Target, a 2''-aminoglycoside nucleotidyltransferase from Actinomycetes: MDGLAGRQLDAIREVVEVTRAATIAVWLRGGWAMDFHLGAVSRPHVDVDWYCWRRDAGPLAARLGGRGWRFDPRMPVELQLDLVRGDVELSFAYLDRDPAGRVVVGAGPWAGTPLPEGMLDAPPGRIGPHTAPVISVAAQIEFKEMYPVWMPERPRRPKDAADLARLRAGRPAG

Starting design, an 80-residue minibinder: SRWRNVKLNIDPAEKFFLKMFEKAKSLAEEGEIEEAKRFIREMIEVIESILAGPVVDTEEKRRKLEELREMFRELLEELN

Predicted starting complex, target first:
Amino acid sequence: MDGLAGRQLDAIREVVEVTRAATIAVWLRGGWAMDFHLGAVSRPHVDVDWYCWRRDAGPLAARLGGRGWRFDPRMPVELQLDLVRGDVELSFAYLDRDPAGRVVVGAGPWAGTPLPEGMLDAPPGRIGPHTAPVISVAAQIEFKEMYPVWMPERPRRPKDAADLARLRAGRPAG
Amino acid sequence: SRWRNVKLNIDPAEKFFLKMFEKAKSLAEEGEIEEAKRFIREMIEVIESILAGPVVDTEEKRRKLEELREMFRELLEELN
């Protein structure tokens, strides 16, 4: 795998190795989570999107910083952790748990909002030799279905329709 | 989908926007006027997206968000 996708796959492997060694939980989300579920790179992705626990953001930033990842905020750090190395961009959105133990949005104006049930309970995804924790396909579908509801003044993006079709069809299994 | 029934918890939303307002004021105090203005416009846009969506289910939540939006708009005017 050459080019940006190859560098992104190398970065995914690095993040998984670093976080596993540090006992920091992460999950792929967005386009790479879809591809790790599908088992192949389906299209170009601008960045590599993740979830991490809010409390882990500092330790995560420190460890990846020690490997040359630099802070590159596209959003306030209170909302997400944004890192860059070369042309590879990582983004970690934050999770938390509420008093009832539900997984919730960890930061921002939606903090405390329950996330899709079972989102963190999926088996790892895989593309060739690469494995990574991923959010469940049900959660991935729910996020893409709800974008027009949450952002009514923005039309559904063409890639979201194609991604939904891929996610609903699932892997070629026979 | 169950997400269409999710409603905004106004308390963390207010806490977040007040923190962002202080950050905008800090940028302006440091002389980063154009960056502060861009940041304020982004916060206004986020509030407007929330107001346009289905998660604001009471007039009290709407009023509080409108007050926060006005607070950002007033700061933006001061920086012009």

The site on the target comprised three loop stretches, Arg74 to Leu79, Gly108 to Pro116 and Met151 to Arg154, and a helical patch from Glu142 to Trp150. Prolines, methionines and tryptophans made much of it nonpolar, with negative charge from Glu78, Glu142, Glu145 and Glu153. The binder met this surface with its N-terminal loop, its first two helices and the loop after helix 2. All structures were computed predictions, and all outcomes came from evaluating their interfaces, not from measurement.

## Round 1: V46M

Val46, in binder helix 2, only grazed target Pro109. With methionine there, the modelled interaction got stronger, and the variant became the running best. Met46 rested against Pro109 and binder Met43 gained contact with target Pro76, while binder Pro12 and Lys19 lost theirs with target Ala111 and Glu78. The longer, flexible side chain probably reached a surface that valine could not cover.

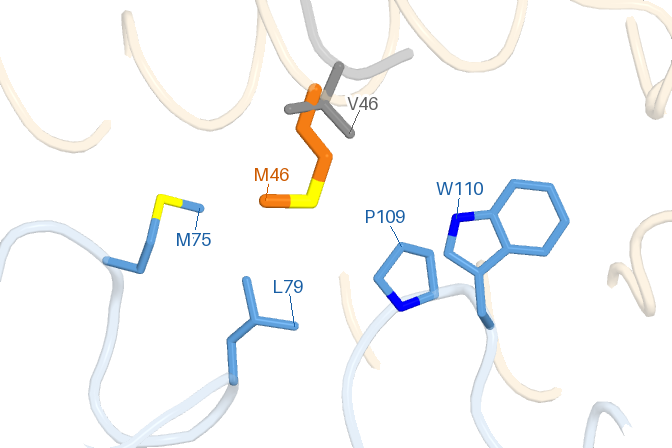
V46M, with the old side chain in gray, the new one in orange, and target Met75, Leu79, Pro109 and Trp110 in blue. The close-ups each come from a single predicted structure, whose polar contacts are dashed; the description keeps to bonds found in a majority of the models.

## Round 2: R38K

Lysine replaced Arg38 of binder helix 2, which had brushed target Pro73. The ranking was essentially unchanged, so arginine stayed. Lys38 made no consistent target contact; elsewhere, binder Phe16 picked up target Leu79 and binder Ala52 left target Glu153. Exchanging two positive residues at the rim probably mattered little.

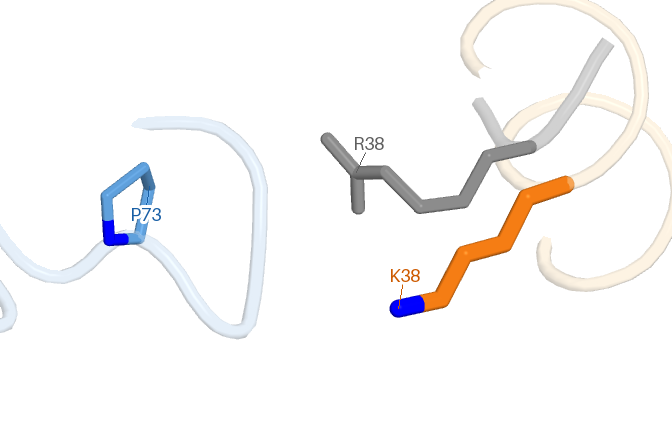
R38K beside target Pro73.

## Round 3: A13M

Ala13, in binder helix 1, lay against target Pro109. Its mutation to methionine ranked far lower and was dropped. No reliable bound arrangement was predicted, so the new contacts could not be read. A likely explanation is that the helix sat too close to the target loop to admit the extra atoms.

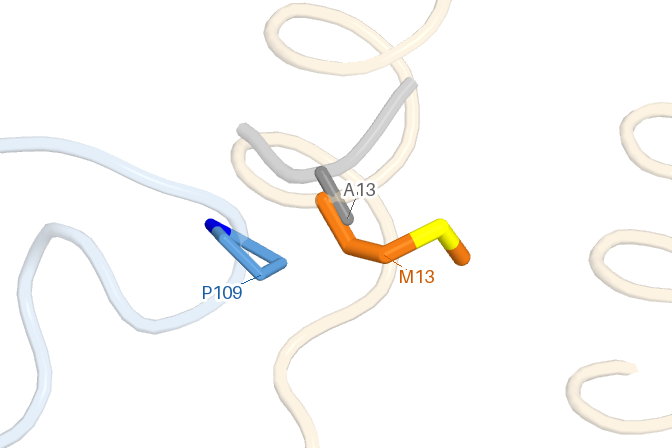
A13M with target Pro109.

## Round 4: F16L

The ring of binder Phe16, a turn further along helix 1, covered target Gly108 and Pro109. Replacing it with leucine was expected to hurt greatly, and phenylalanine was retained. The variant could not be placed on the target with confidence. Flat aromatic rings fit well against proline and the exposed backbone of glycine, a fit that leucine probably could not reproduce.

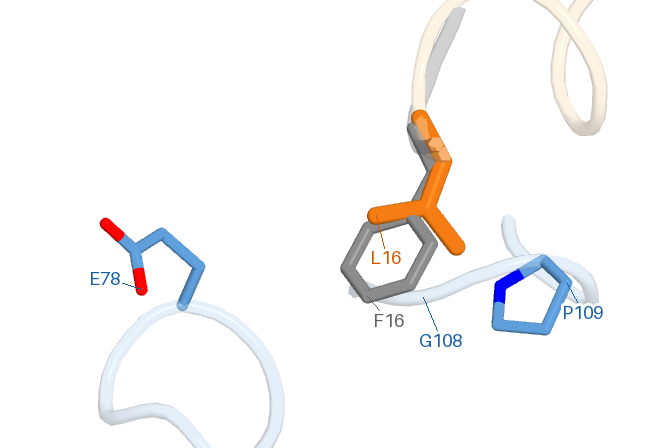
F16L overlaid on the earlier design's pose, with target Glu78, Gly108 and Pro109.

## Round 5: L8T

Leu8, in the binder's N-terminal loop, leaned on target Trp110 and was changed to threonine. The modelled interaction got much weaker, and the running best stood. The binder's position became uncertain, which suggests that the loop had relied on leucine's particular nonpolar shape to settle against the tryptophan.

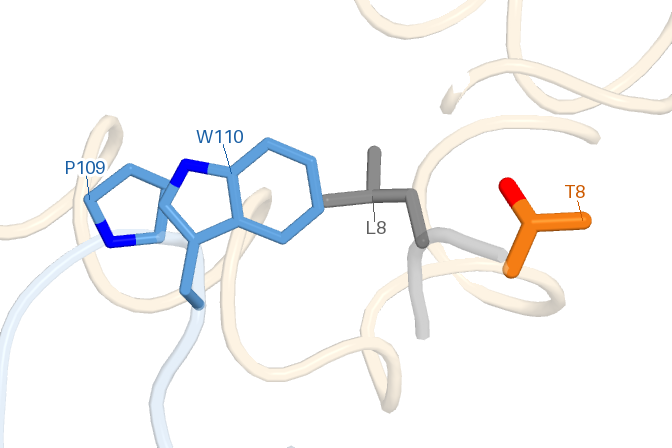
L8T superimposed on the earlier design's pose, near target Pro109 and Trp110.

## Round 6: V6N

In the same binder loop, Val6 touched target Thr113 and Trp150. Asparagine in its place ranked lower and was not kept. Asn6 retained both contacts and added a hydrogen bond to the backbone of target Pro114, while binder Phe16 and Lys19 gained contacts with target Leu79 and Glu78. The new bond may not have repaid the cost of taking a polar amide out of water.

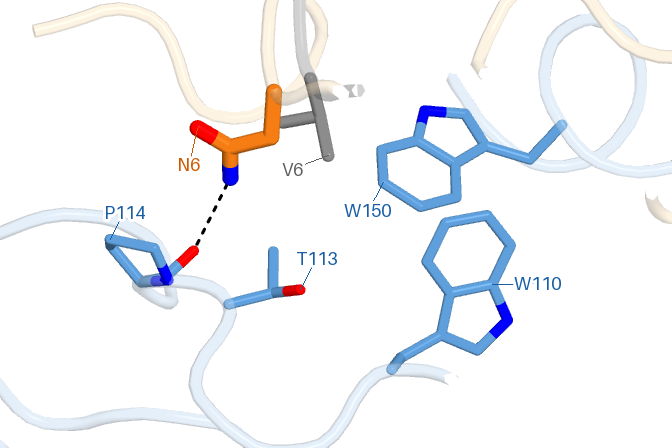
V6N among target Trp110, Thr113, Pro114 and Trp150.

## Round 7: L8V

This mutation exchanged binder Leu8, the neighbor of target Trp110, for valine. The variant fell far down the ranking and was discarded. It had no dependable predicted placement. Valine is nonpolar but shorter than leucine and branched closer to the backbone, so hydrophobic character alone was apparently not enough.

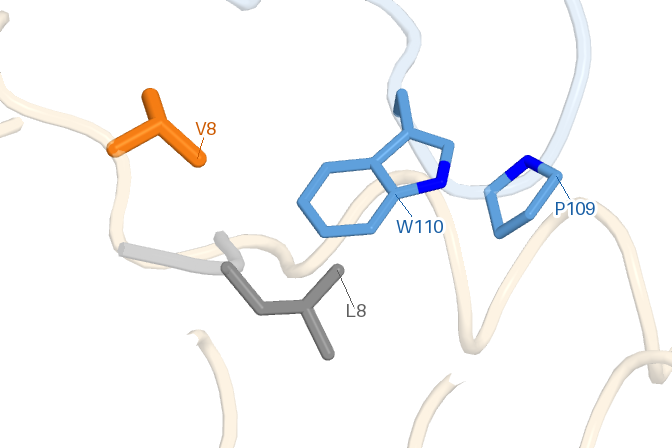
L8V laid over the earlier design's pose, with target Pro109 and Trp110.

## Round 8: A13Y

Tyrosine was put in place of binder Ala13, which faced target Pro109. The change was expected to hurt badly, so alanine remained. The prediction gave no trustworthy complex. Although aromatic rings often pair well with proline, there was probably no room for one here.

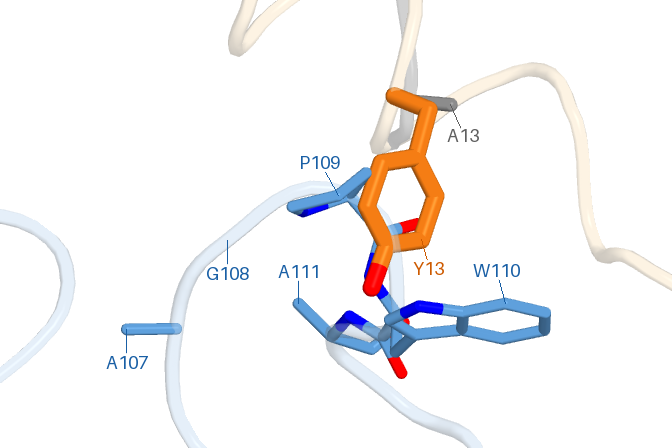
A13Y on the earlier design's pose, alongside target Ala107 to Ala111.

## Round 9: V55A

Val55, in the loop after binder helix 2, contacted target Trp110 and Trp150. Trimming it to alanine gave a design that ranked higher and became the running best, carrying V46M with it. Ala55 still touched both tryptophans, and binder Pro54 now reached Trp150 too. The smaller side chain may have let the loop sit closer to the rings.

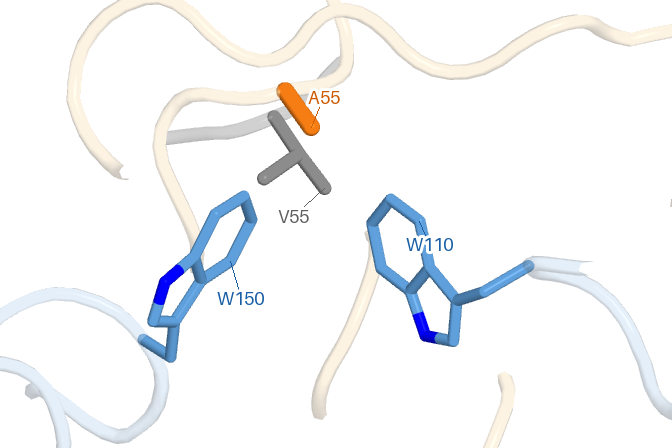
V55A with target Trp110 and Trp150.

## Round 10: M46L

Binder Met46, resting on target Pro109 since round 1, was mutated to leucine. The modelled interaction weakened, and methionine was kept. Leu46 also touched Pro109, so the contacts did not explain the difference. An unbranched chain may have adapted to this space better than either leucine or valine.

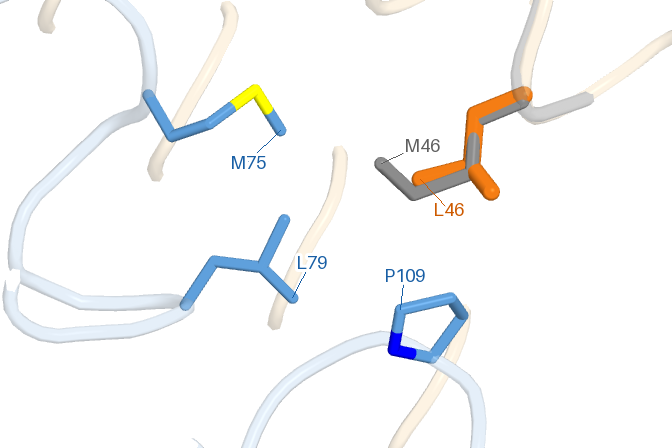
M46L near target Met75, Leu79 and Pro109.

## Round 11: L8Y

Binder Leu8, set against target Trp110, was enlarged to tyrosine. This ranked far below the running best and was set aside. Tyr8 touched both Pro109 and Trp110 of the target. Binder Arg2 gained a salt bridge to target Glu142 as binder Ser1 lost its hydrogen bond there, and the salt bridge from binder Glu45 to target Arg154 disappeared. The bulky ring may have displaced the loop, again suggesting a need for leucine's size and shape.

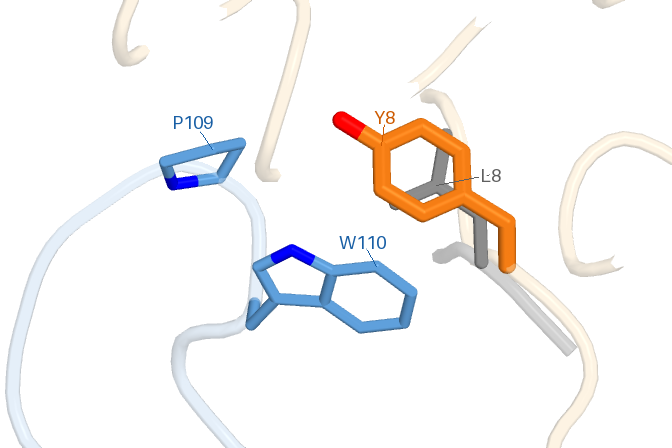
L8Y beside target Pro109 and Trp110.

## Round 12: A13W

Binder Ala13, whose methyl group met target Pro109, became tryptophan. The modelled interaction was far weaker, and the mutation was not carried forward. Where the binder would sit was left unresolved, consistent with a large ring crowding a close approach between the proteins.

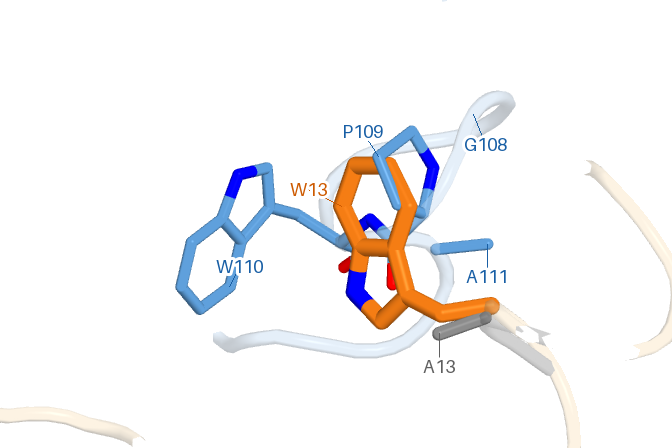
A13W overlaid on the earlier design's pose, with target Gly108, Pro109, Trp110 and Ala111.

## Round 13: A13V

Valine added two methyl groups to binder Ala13 at its contact with target Pro109. It ranked much lower, leaving the running best unchanged. Val13 still touched Pro109, but binder Arg4 and Val6 parted from target Met146 and Thr113, and a salt bridge from binder Arg2 replaced Ser1's hydrogen bond to target Glu142. Even this modest bulk seems to have been too much for the space.

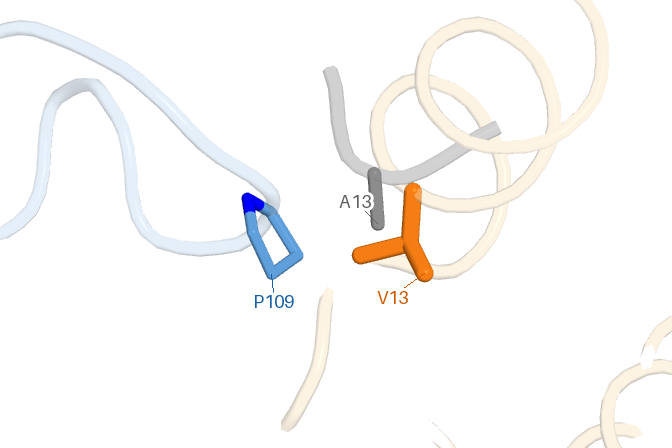
A13V next to target Pro109.

## Round 14: A52E

Ala52, at the end of binder helix 2, touched target Pro152 and Glu153. Glutamate there was expected neither to help nor to hurt, and was not adopted. Glu52 had no lasting target contact; binder Arg4 also left target Met146, and binder Glu45 lost its salt bridge to target Arg154. These contacts apparently contributed little.

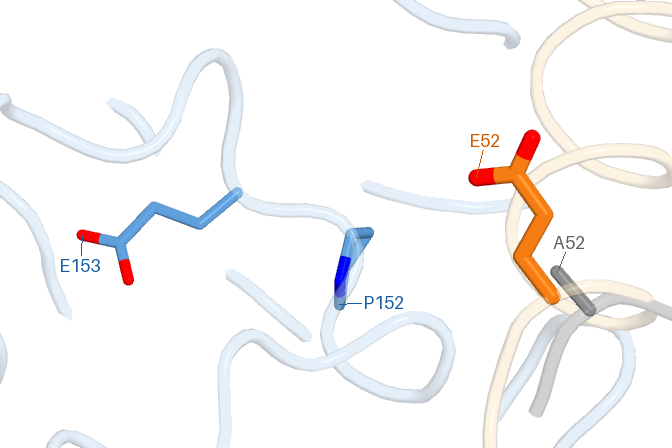
A52E with target Pro152 and Glu153.

## Round 15: A52V

Binder Ala52, still adjoining target Pro152 and Glu153, was next changed to valine. The two designs ranked about level, and alanine stayed. Val52 touched only Pro152. With charged and nonpolar replacements both tolerated, the position was probably fairly exposed.

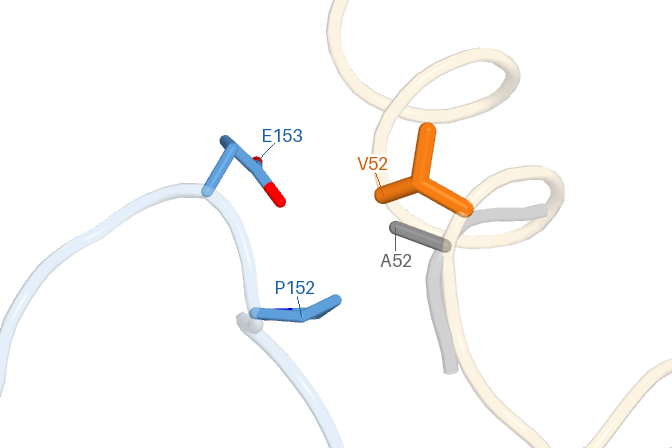
A52V near target Pro152 and Glu153.

## Round 16: S1K

The binder's first residue, Ser1, formed a hydrogen bond with target Glu142. Mutating it to lysine left the modelled interaction about as strong, and serine was retained. Lys1 and binder Arg2 formed salt bridges with target Glu145 and Glu142, respectively. Binder Trp3 traded target Phe143 for Val149, while binder Arg4 and Val6 lost target Met146 and Thr113. Gains and losses may have balanced, or simply counted for little at a flexible terminus.

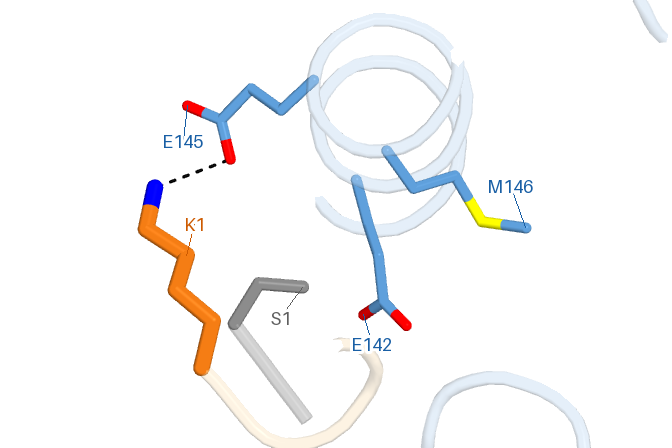
S1K with target Glu142, Glu145 and Met146.

## Round 17: E42L

Glu42, in binder helix 2, made only glancing contact with target Met75. Leucine in its place was expected to help, and it joined V46M and V55A in the running best. Leu42 settled against Met75, with no contact changes elsewhere. A nonpolar side chain probably suited the methionine better than a carboxylate, which prefers to stay in water.

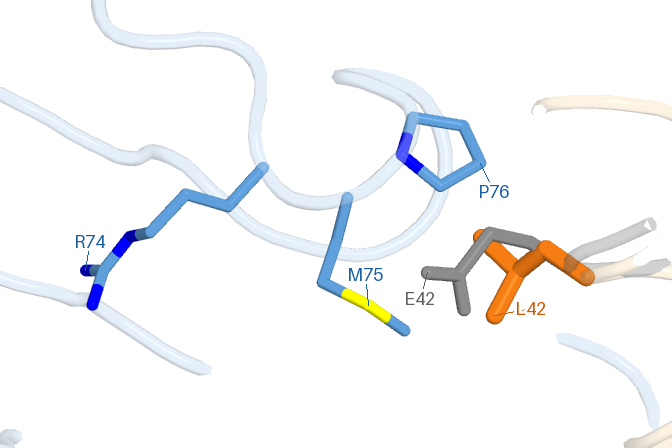
E42L beside target Arg74, Met75 and Pro76.

## Round 18: W3L

Trp3, in the binder's N-terminal loop, lay among target Leu115, Pro116, Glu142, Phe143, Met146 and Trp150, and hydrogen-bonded to the backbone of Pro114. Leucine there ranked about the same, so tryptophan remained. Leu3 kept the contacts with Glu142, Phe143 and Met146, and its backbone formed a hydrogen bond to Glu142. It may have preserved the useful part of tryptophan's footprint; broad contact did not make the original residue irreplaceable.

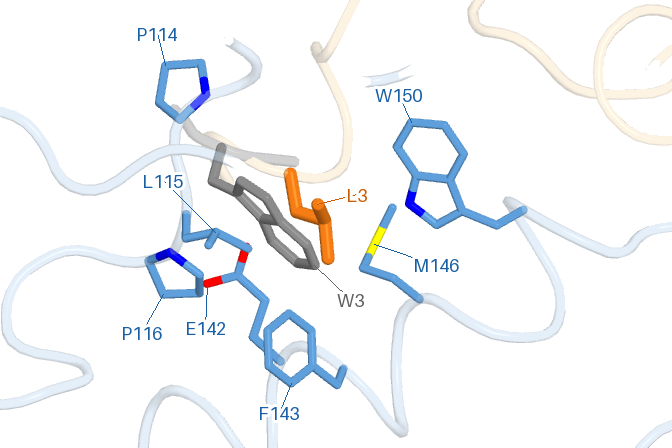
W3L among target Pro114, Leu115, Pro116, Glu142, Phe143, Met146 and Trp150.

## The overall best design

The best design combined E42L, V46M and V55A. It ranked far higher than the start, and its interface was predicted with confidence.

Final sequence: SRWRNVKLNIDPAEKFFLKMFEKAKSLAEEGEIEEAKRFIRLMIEMIESILAGPAVDTEEKRRKLEELREMFRELLEELN

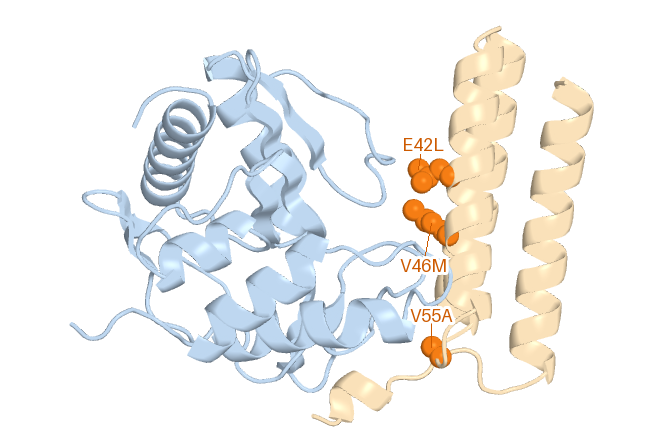
The whole final complex, with the target in pale blue, the binder in pale orange and the side chains changed by E42L, V46M and V55A as orange spheres.

## What this target wants from a binder

The predictions favored a closely fitted nonpolar surface around target Gly108, Pro109 and Trp110. The most sensitive binder positions all faced this loop: alanine at 13, where every larger residue tried ranked far lower; an aromatic ring at 16, where leucine was no substitute; and leucine at 8, which far outranked threonine, valine and tyrosine.

Around that core, they favored flexible methionine at binder position 46 near target Pro109, nonpolar leucine at 42 against target Met75, and small alanine at 55 by the target's tryptophans. Nonpolar valine was preferred to asparagine at 6. Binder positions 1, 3, 38 and 52 tolerated the replacements tried, though position 3 was tested only with another hydrophobic residue.

Extra salt bridges at the binder's N-terminus brought no net predicted gain. The changes to avoid were added bulk at 13, loss of the ring at 16, a different size or shape at 8, a branched side chain at 46, and a polar amide at 6, even one that made a new hydrogen bond.